# Changing an antibody Fv against a Caudoviricetes minor tail protein

The target is a minor tail protein from Caudoviricetes, or possibly one domain of it.

Target sequence: MSITFQPGQQVEVYSGDNVLHPETLKPFWYRMVVTAGPFELNTGHEGYLVLGPGKPGPSFDQYCKAANGMRPVADVDPELAARYDAFRKWVGE

Starting Fv, with the heavy chain (HC) and light chain (LC) each numbered sequentially: VH: EVQLVQSGAEVKKPGSSVKVSCKASGYNFTIYPMHWVRQAPGQGLEWIGEINHVLNFKNYNQKFKDRATLTVDKSTSTAYMELSSLRSEDTAVYYCARLLLDFPRGHGLDIWGQGTLVTVSS VL: DIQMTQSPSSVSASVGDRVTITCKASQGISDYLAWYQQKPGKSPKLLIYAANNLASGVPSRFSDSGSGTDFTLTISSLQPEDFATYFCQQNYGKPLTFGGGTKVEIK

The predicted pose of the binder on its target:
């Protein structure tokens, strides 16, 4: 199934088969926000740049993730929305 | 194979400018920011700046902000670093390097060009 | 600017030795630390990123410990190809800054 995401859209991103939640001992999904894409990756799959919740500090955590490890969400995390706004101001300056 | 190939060594006089090229191959050039770092002979590494051509911004180390210019040509997958008003202390090997954007683990400069020696002498 | 203080500046070691190199940031940088190996005449090679994640193709004898301000690179059993200069680097804030380097030499 081909799913297209937009900049500013919140999504869930798969942790990877080898990244396990300490309580459930299973892979899990992170809440993130799309900053750019789609792009063609070396594997031939589509990918996106996504912004994580990050750690405190002046740097913004952006990652490149294949679309097949991403899924849409119905709700908006307001803290992540505020972080995206701060990121957009930082880029625009 | 992922590669960054830089232009050849340069000998420059004080007060002149140099423009170093860095041609990317083997990956989608558009996705990854390009960084520039220099190393004076026998010295450590010094960050010059970065260009993020997806998001259209540049950051410079304040030390170089008035003299350094970072650009890209997306059609040839080539990044450029120009340094003006050269002085003898600008003698160094100049590197381009790609920023790794590895989810979920983070960032580092994972692919480096071979380096371009710039010698500034009168 | 975030200063990265690296020690020692050099170490003499034999094949098979355990080598440790320390790196201290002037402020907290969380886990935004990378380590590079550089051989004479060559460009740096990424060893470790985001504190304790091995880059592709890097042997498991390389490891990092620490967080916040104090970090240690360990080579558990030094091999002939490990004689090089090692640099730490923070990617927490701009400008990106590097430690002064540690040269690992044949004893």
């Amino acid at each position: 199934m081909s799913i297209t995401f937009q900049p500013g859209q919140q999504v869930e991103v798969y942790s990877g088969d080898n990244v396990l939640h300490p309580e459930t001992l299973k892979p899990f999904w992170y809440r993130m926000v799309v900053t750019a894409g789609p792009f063609e990756l070396n594997t031939g799959h589509e990918g996106y740049l996504v912004l994580g919740p990050g750690k405190p500090g002046p740097s913004f955590d952006q990652y490149c993730k294949a679309a097949n490890g991403m899924r849409p969400v119905a709700d908006v995390d307001p803290e992540l929305a505020a972080r995206y706004d701060a990121f957009r101001k930082w880029v625009g300056e | 194979e992922v590669q960054l190939v830089q232009s050849g060594a340069e000998v420059k006089k004080p007060g002149s400018s140099v423009k170093v090229s860095c041609k990317a191959s083997g990956y989608n050039f558009t996705i990854y920011p390009m960084h520039w770092v220099r190393q004076a002979p026998g010295q450590g590494l010094e960050w010059i700046g970065e260009i993020n051509h997806v998001l259209n911004f540049k950051n410079y180390n304040q030390k170089f902000k008035d003299r350094a210019t970072l650009t890209v040509d997306k059609s040839t997958s080539t990044a450029y670093m120009e340094l003006s008003s050269l002085r003898s202390e600008d003698t160094a090997v100049y590197y381009c390097a790609r920023l790794l954007l590895d989810f979920p683990r983070g960032h580092g400069l994972d692919i480096w060009g071979q380096g371009t020696l710039v010698t500034v002498s009168s | 600017d975030i200063q990265m203080t690296q020690s020692p500046s050099s170490v003499s070691a034999s094949v098979g030795d355990r080598v440790t190199i320390t790196c201290k940031a002037s402020q907290g940088i969380s886990d935004y630390l990378a380590w590079y190996q550089q051989k004479p005449g060559k460009s740096p090679k990424l060893l470790i990123y985001a504190a304790n994640n091995l880059a592709s193709g890097v042997p498991s004898r390389f490891s990092d410990s620490g967080s916040g301000t104090d970090f240690t690179l360990t080579i558990s059993s030094l091999q002939p190809e490990d004689f090089a200069t090692y640099f730490c680097q923070q990617n927490y804030g701009k400008p990106l800054t590097f430690g002064g380097g540690t040269k690992v030499e044949i004893k």

All structures and binding effects described here were predicted by computation, and none was measured.

## 1. HC Leu101Trp

HC Leu101Trp scored far below the starting design and was discarded. The leucine, in CDR-H3, had rested against target Tyr63 while its backbone hydrogen-bonded to that of target Cys64. The mutant could not be placed reliably on the target. A bulky indole probably does not fit where the two backbones come so close.

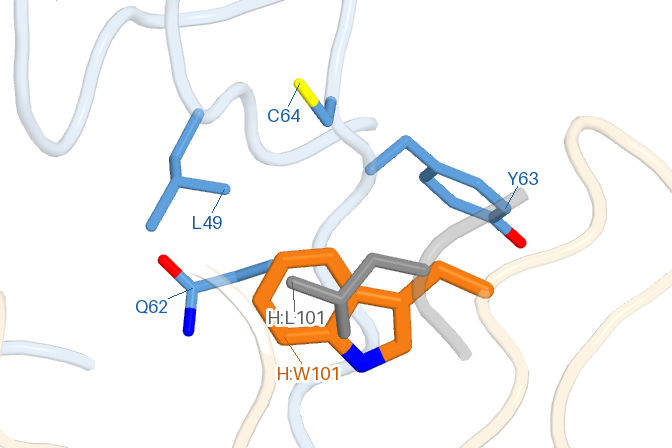
HC Leu101Trp, with the old side chain in gray, the new one in orange, and target Leu49, Gln62, Tyr63 and Cys64 in blue. Throughout, dashed lines are the polar contacts of just the one model drawn; the description keeps to bonds found in a majority of the models.

## 2. HC Ile31Val + HC Pro104Glu

HC Ile31Val + HC Pro104Glu gave a predicted loss, so the starting design stayed. In CDR-H1, the isoleucine had touched target Phe39, Leu49 and Cys64, while the CDR-H3 proline lay against target Tyr30. No dependable model of the new complex emerged. Shortening a hydrophobic side chain or replacing a rigid ring with a flexible acid could each have been costly.

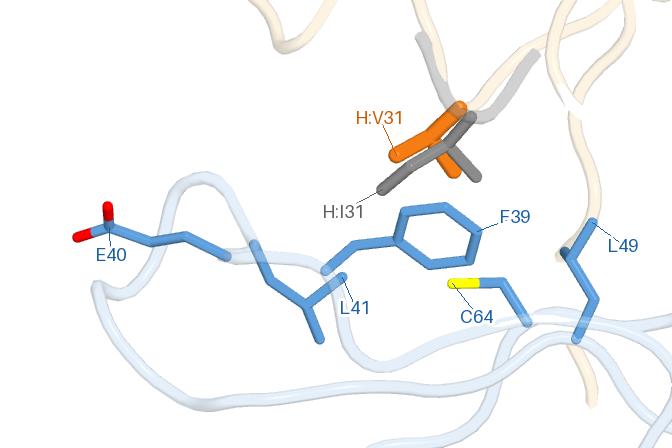
HC Ile31Val near target Phe39, Leu49 and Cys64.

## 3. HC Asn52Met + HC Arg105Pro + LC Leu96Trp

HC Asn52Met + HC Arg105Pro + LC Leu96Trp scored above the starting design and became the best design so far. In CDR-H2, the asparagine had only grazed target Gln62, whereas methionine reached the hydrophobic target Leu49. In CDR-H3, an arginine that had brushed target Tyr63 gave way to a proline seated against both Tyr30 and Tyr63. Neither residue at LC position 96 held a lasting contact. Elsewhere, HC Pro104 gained target Val19 and HC Ile31 lost target Cys64.

Proline stacks well on aromatic rings and may also have stiffened the loop, although the predicted gain cannot be assigned to any single change.

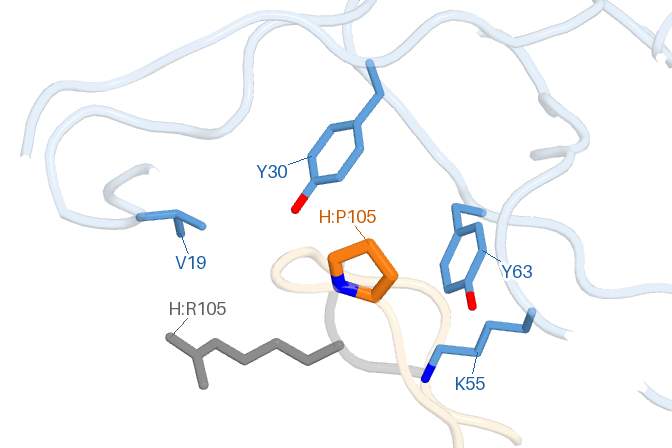
HC Arg105Pro among target Val19, Tyr30, Lys55 and Tyr63.

## 4. HC Phe57Arg

HC Phe57Arg was favored by the calculation over mutant 3 and was carried forward. The CDR-H2 phenylalanine had leaned on Trp90 and Val91 in a target helix. Arginine still lay against Trp90 and added a hydrogen bond to its backbone. HC Met52 shifted from target Leu49 to Trp90, and HC Ile31 picked up target Leu49 and Cys64.

Arginine may suit this site because its long stem can cover an aromatic ring while its tip donates a hydrogen bond to a carbonyl.

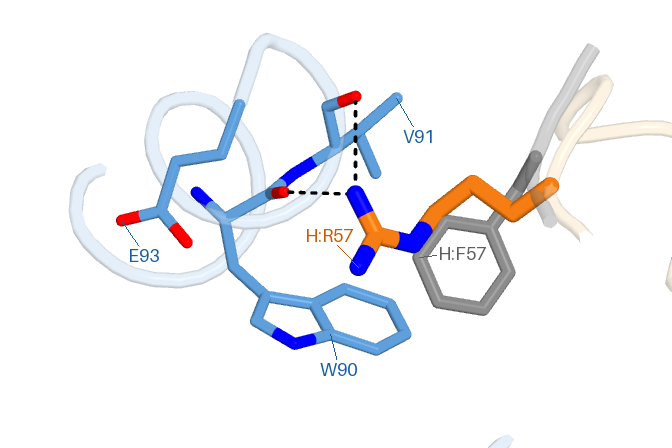
HC Phe57Arg beside target Trp90, Val91 and Glu93.

## 5. HC Leu55Met + HC Arg57Lys + HC Asp102Leu

HC Leu55Met + HC Arg57Lys + HC Asp102Leu was expected to be a weaker binder than mutant 4 and was dropped. HC Leu55, in CDR-H2, had touched target Phe87 and Trp90; methionine touched Thr35, Phe87 and Val91. Lysine preserved arginine's interactions with target Trp90 and added Val91, while HC position 102 only skimmed target Tyr63 with either residue. HC Pro105 lost target Tyr30. With so much retained, the contacts offer no clear explanation.

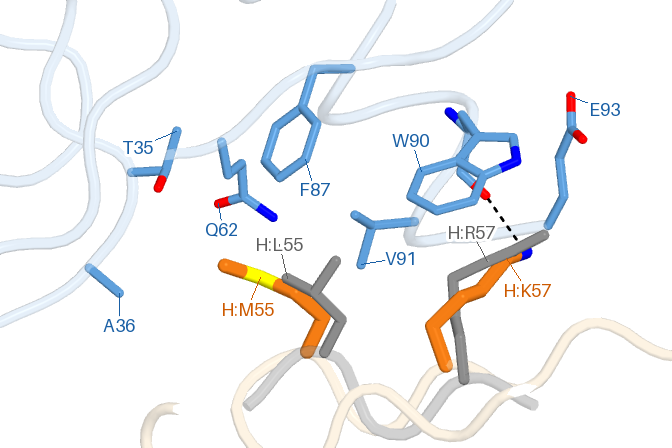
HC Leu55Met + HC Arg57Lys with target Thr35, Phe87, Trp90 and Val91.

## 6. HC His107Ser

HC His107Ser scored below mutant 4, which remained the best design so far. The CDR-H3 histidine had hydrogen-bonded to target Asp61 and nestled against Asp61 and Tyr63. Serine made no persistent contact, and the effect spread along the loop: HC Phe103, Pro104 and Pro105 lost target Val13, Val19 and Tyr30, respectively. Serine is probably too short to replace a ring that both grips the target and helps position its neighbors.

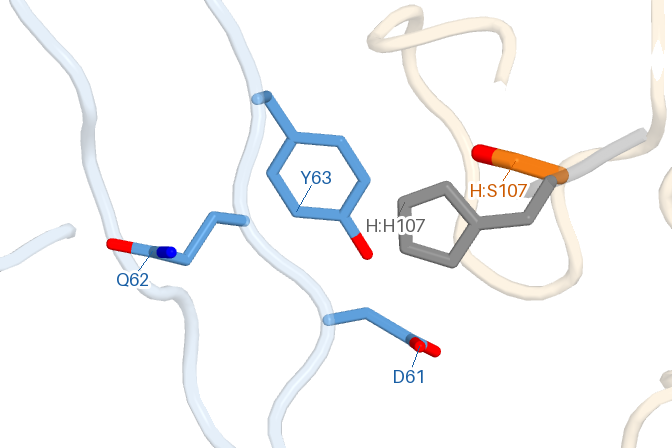
HC His107Ser facing target Asp61, Gln62 and Tyr63.

## 7. HC Asn28Tyr + HC Arg57Gly

HC Asn28Tyr + HC Arg57Gly brought a large predicted loss against mutant 4 and was not kept. Both original side chains had hydrogen-bonded to the target backbone, the CDR-H1 asparagine at Glu40 and the arginine at Trp90. The mutant's binding position was uncertain. Glycine has no side chain and tyrosine has a very different reach from asparagine, so both anchors may have gone.

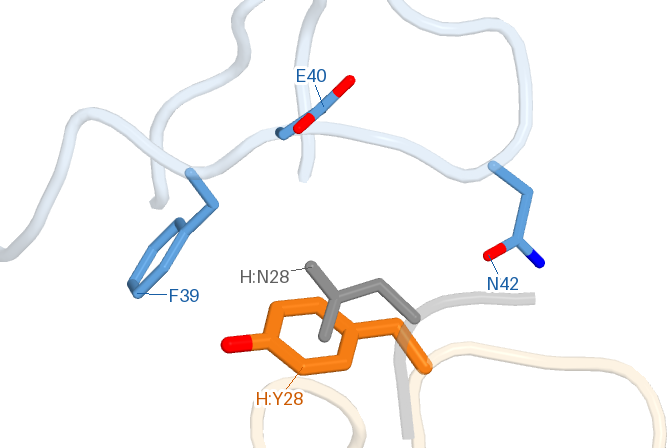
HC Asn28Tyr near target Phe39, Glu40 and Asn42.

## 8. HC Gly26Pro + HC Leu55Asn + LC Tyr92Leu

HC Gly26Pro + HC Leu55Asn + LC Tyr92Leu was disfavored by the calculation, leaving mutant 4 in place. Proline kept the CDR-H1 glycine's backbone hydrogen bond to target Asn42. At HC position 55, leucine's packing against target Phe87 and Trp90 dwindled to glancing contacts with Gln62, Phe87 and Val91. In CDR-L3, leucine met target Lys55 where tyrosine had met Pro56. A polar amide facing a hydrophobic helix surface is a plausible cause, though it was not tested alone.

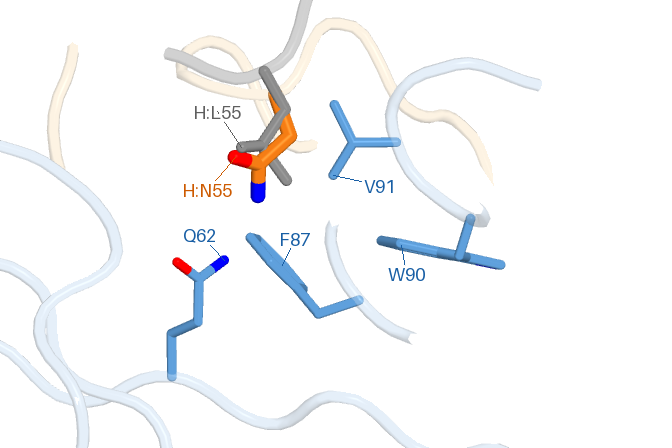
HC Leu55Asn with target Gln62, Phe87, Trp90 and Val91.

## 9. HC Tyr27Arg + HC Leu101Trp + HC Pro104Arg

HC Tyr27Arg + HC Leu101Trp + HC Pro104Arg scored far below mutant 4 and was set aside. The tyrosine had scarcely reached target Asn42, the leucine had sat against target Tyr63 and Cys64, and the proline had touched target Val19. The new complex was too uncertain to interpret. Since the tryptophan had caused a large predicted loss by itself, it may have been sufficient here.

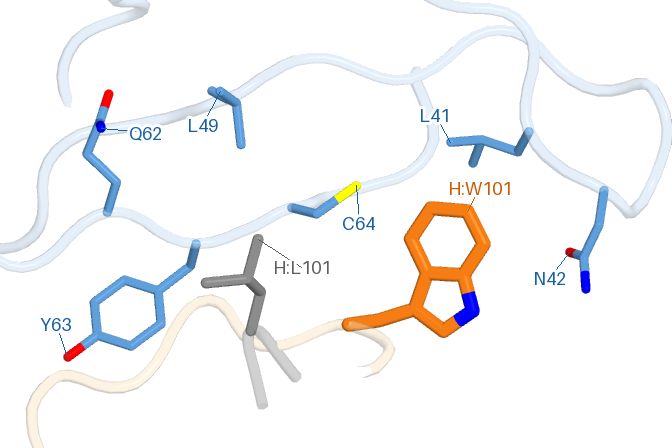
HC Leu101Trp, with the mutant laid onto the earlier design's pose, near target Leu49, Gln62, Tyr63 and Cys64.

## 10. HC Tyr32Leu

HC Tyr32Leu was expected to be a much weaker binder than mutant 4 and was discarded. This CDR-H1 tyrosine had no stable contact with the target, yet with leucine the Fv found no convincing placement. Direct contacts do not explain this. The ring may support the heavy-chain loops from within the antibody.

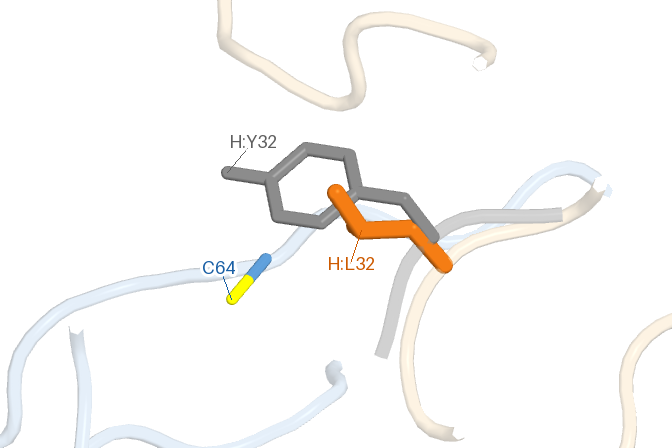
HC Tyr32Leu with target Cys64.

## 11. HC Tyr27Thr + HC Pro104Leu + HC Gly106Glu

HC Tyr27Thr + HC Pro104Leu + HC Gly106Glu was strongly disfavored, and mutant 4 stood. The tyrosine had lightly touched target Asn42, the proline had rested on target Val19, and the glycine's backbone had hydrogen-bonded to target Tyr63. The new contacts could not be established. Glycine permits backbone angles that other residues resist, and proline restricts them, so replacing both may have reshaped CDR-H3.

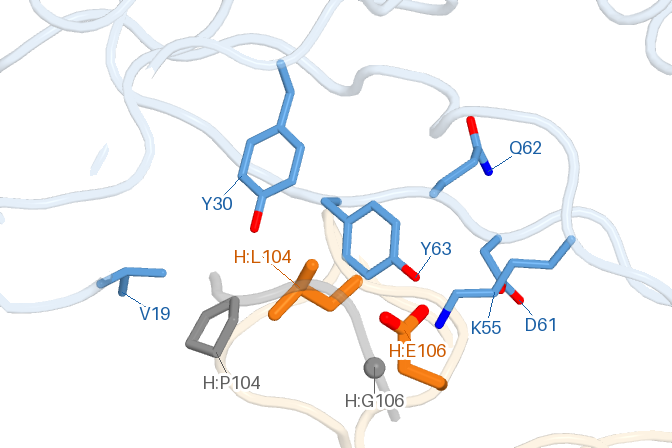
HC Pro104Leu + HC Gly106Glu, with the mutant laid onto the earlier design's pose, near target Val19, Tyr30, Asp61 and Tyr63.

## 12. HC Met52Lys + HC His107Ser + LC Asp31Asn

For HC Met52Lys + HC His107Ser + LC Asp31Asn, the predicted loss against mutant 4 was large, and nothing was retained. Methionine had lain against target Trp90, whereas lysine only brushed Phe60 and Asp61. Serine gave up histidine's bond to target Asp61 and hardly reached Tyr63. LC position 31 had no consistent contact before or after. HC Phe103 and Pro105 again lost target Val13 and Tyr30.

The drop exceeded that of HC His107Ser alone, perhaps because lysine brought a charge into a hydrophobic site.

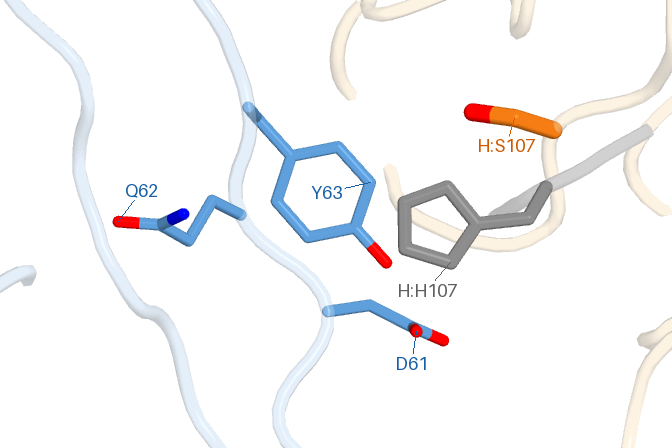
HC His107Ser beside target Asp61, Gln62 and Tyr63.

## 13. HC Asn28Asp + HC Arg57Leu + HC Pro105Arg

HC Asn28Asp + HC Arg57Leu + HC Pro105Arg scored below mutant 4 and was dropped. Aspartate traded asparagine's bond to the target Glu40 backbone for one to the Asn42 backbone, and touched Leu41 and Asn42. Leucine stayed on target Trp90 without arginine's hydrogen bond. At HC position 105, arginine bonded to the backbone of target Asn18 but gave up proline's seat on Tyr30 and Tyr63.

Other contacts shifted too: HC Gly26 lost its bond to target Asn42, for example, while HC His107 gained one to target Gln62. The new interactions apparently did not make up for those lost.

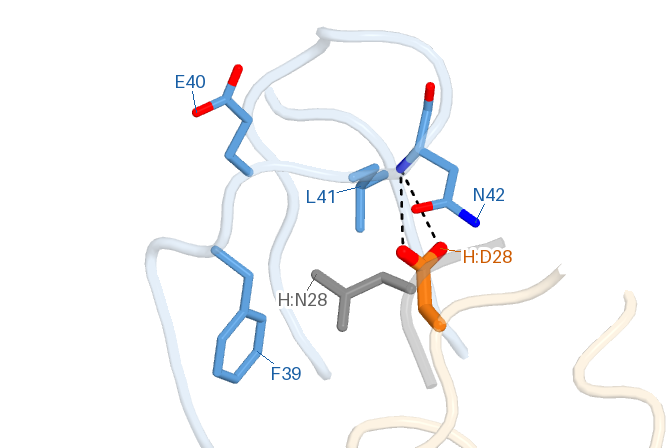
HC Asn28Asp alongside target Phe39, Glu40, Leu41 and Asn42.

## 14. HC Arg57Trp + HC Leu101Trp + HC Phe103Trp

HC Arg57Trp + HC Leu101Trp + HC Phe103Trp was expected to be a far weaker binder, so mutant 4 remained the best design so far. The arginine had held target Trp90, the leucine target Tyr63 and Cys64, and the CDR-H3 phenylalanine a patch of target Val13, Tyr30, Met32, Tyr63 and Lys65. No trustworthy arrangement was found for the mutant. Crowding is likely, but with HC Leu101Trp present, the other changes cannot be judged separately.

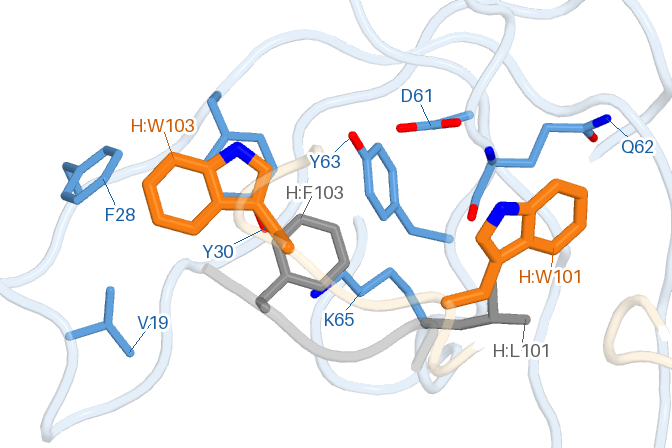
HC Phe103Trp + HC Leu101Trp among target Val19, Tyr30, Tyr63 and Lys65.

## 15. HC Pro104Leu + LC Tyr32Phe + LC Tyr92Phe

HC Pro104Leu + LC Tyr32Phe + LC Tyr92Phe scored far below mutant 4 and was not adopted. Where proline had touched target Val19, leucine settled on Tyr30, Tyr63 and Lys65, and neighboring HC Phe103 lost target Val13, Tyr30 and Met32. LC Phe32 stayed on target Lys55, while LC Phe92 kept target Pro56 and added Lys55.

HC Arg57 also gained target Val91, and the HC Pro105 backbone bonded to target Tyr63. Partly unseating HC Phe103 probably outweighed these additions.

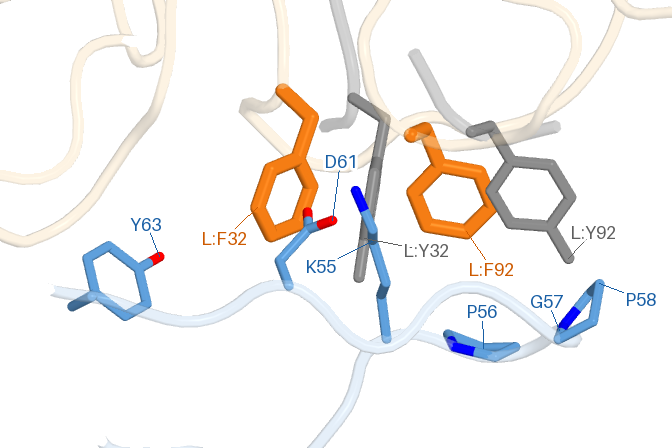
LC Tyr92Phe + LC Tyr32Phe near target Lys55, Pro56, Pro58 and Asp61.

## 16. HC Met34Ile + HC Lys58Ile

HC Met34Ile + HC Lys58Ile gave a predicted gain over mutant 4 and became the best design so far. Neither position, in CDR-H1 and CDR-H2 respectively, engaged the target steadily before or after. HC Pro105 gained target Pro53, while LC Tyr92 lost target Pro56. That exchange does not readily explain the result, but one or both isoleucines may have steadied the loops indirectly.

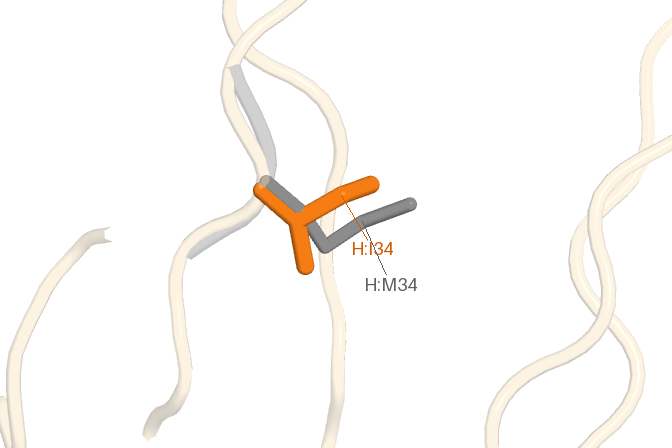
HC Met34Ile, with no target residue close enough to be drawn.

## 17. HC Arg57Phe + HC His107Ser + LC Gly93Asp

HC Arg57Phe + HC His107Ser + LC Gly93Asp was strongly disfavored relative to mutant 16 and was discarded. Phenylalanine covered target Trp90 and Val91 but lacked arginine's hydrogen bond, and serine lost histidine's hold on target Asp61 and Tyr63. In CDR-L3, aspartate reached target Pro58, which glycine had not, and the LC Tyr92 backbone bonded to target Ser59. HC Ile31 and Val54 both lost target Leu49, and the former also lost Cys64.

The heavy-chain changes reversed one predicted gain and repeated one predicted loss, which probably accounts for much of the drop.

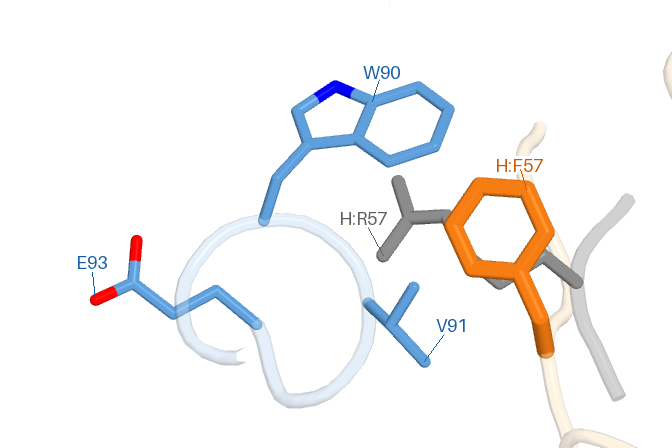
HC Arg57Phe beside target Trp90, Val91 and Glu93.

## The final design

Mutant 16 was the best overall and scored far above the start, with moderate confidence in its modelled interface. It carried HC Met34Ile + HC Asn52Met + HC Phe57Arg + HC Lys58Ile + HC Arg105Pro + LC Leu96Trp.

Final sequence: VH: EVQLVQSGAEVKKPGSSVKVSCKASGYNFTIYPIHWVRQAPGQGLEWIGEIMHVLNRINYNQKFKDRATLTVDKSTSTAYMELSSLRSEDTAVYYCARLLLDFPPGHGLDIWGQGTLVTVSS VL: DIQMTQSPSSVSASVGDRVTITCKASQGISDYLAWYQQKPGKSPKLLIYAANNLASGVPSRFSDSGSGTDFTLTISSLQPEDFATYFCQQNYGKPWTFGGGTKVEIK

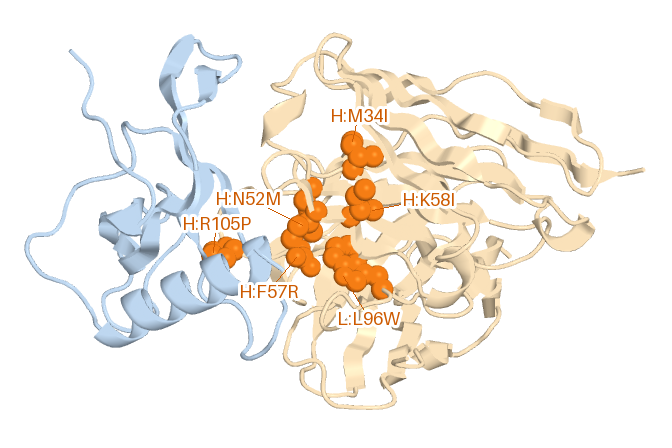
The whole final complex, with the target in pale blue, the Fv in pale orange and the side chains that differ from the start as orange spheres.

## What this target wants from a binder

The predictions favor a CDR-H3 fitted closely around target Tyr63. They point to a medium-sized aliphatic residue at HC position 101, with its backbone paired to target Cys64, and a phenylalanine at HC position 103 against target Val13, Tyr30, Met32 and Val50. HC Pro104, Pro105 and Gly106 probably set the loop's shape, while HC His107 supplies a ring that can both pack and bond to target Asp61.

At the target helix bearing Phe87, Trp90 and Val91, the favored designs paired hydrophobic HC Met52 and Leu55 with the long hydrogen-bond donor HC Arg57. Branched HC Ile31 and Val54 covered target Phe39 and Leu49. HC Gly26, HC Asn28 and LC Tyr32 added hydrogen bonds to target Asn42, Glu40 and Asp61, respectively.

The clearest predicted liabilities, each tested alone, were tryptophan at HC position 101, serine at HC position 107 and leucine at HC position 32. Combined changes suggest, less firmly, avoiding polar residues at HC positions 52 and 55 and leaving the CDR-H3 prolines and HC Gly106 intact.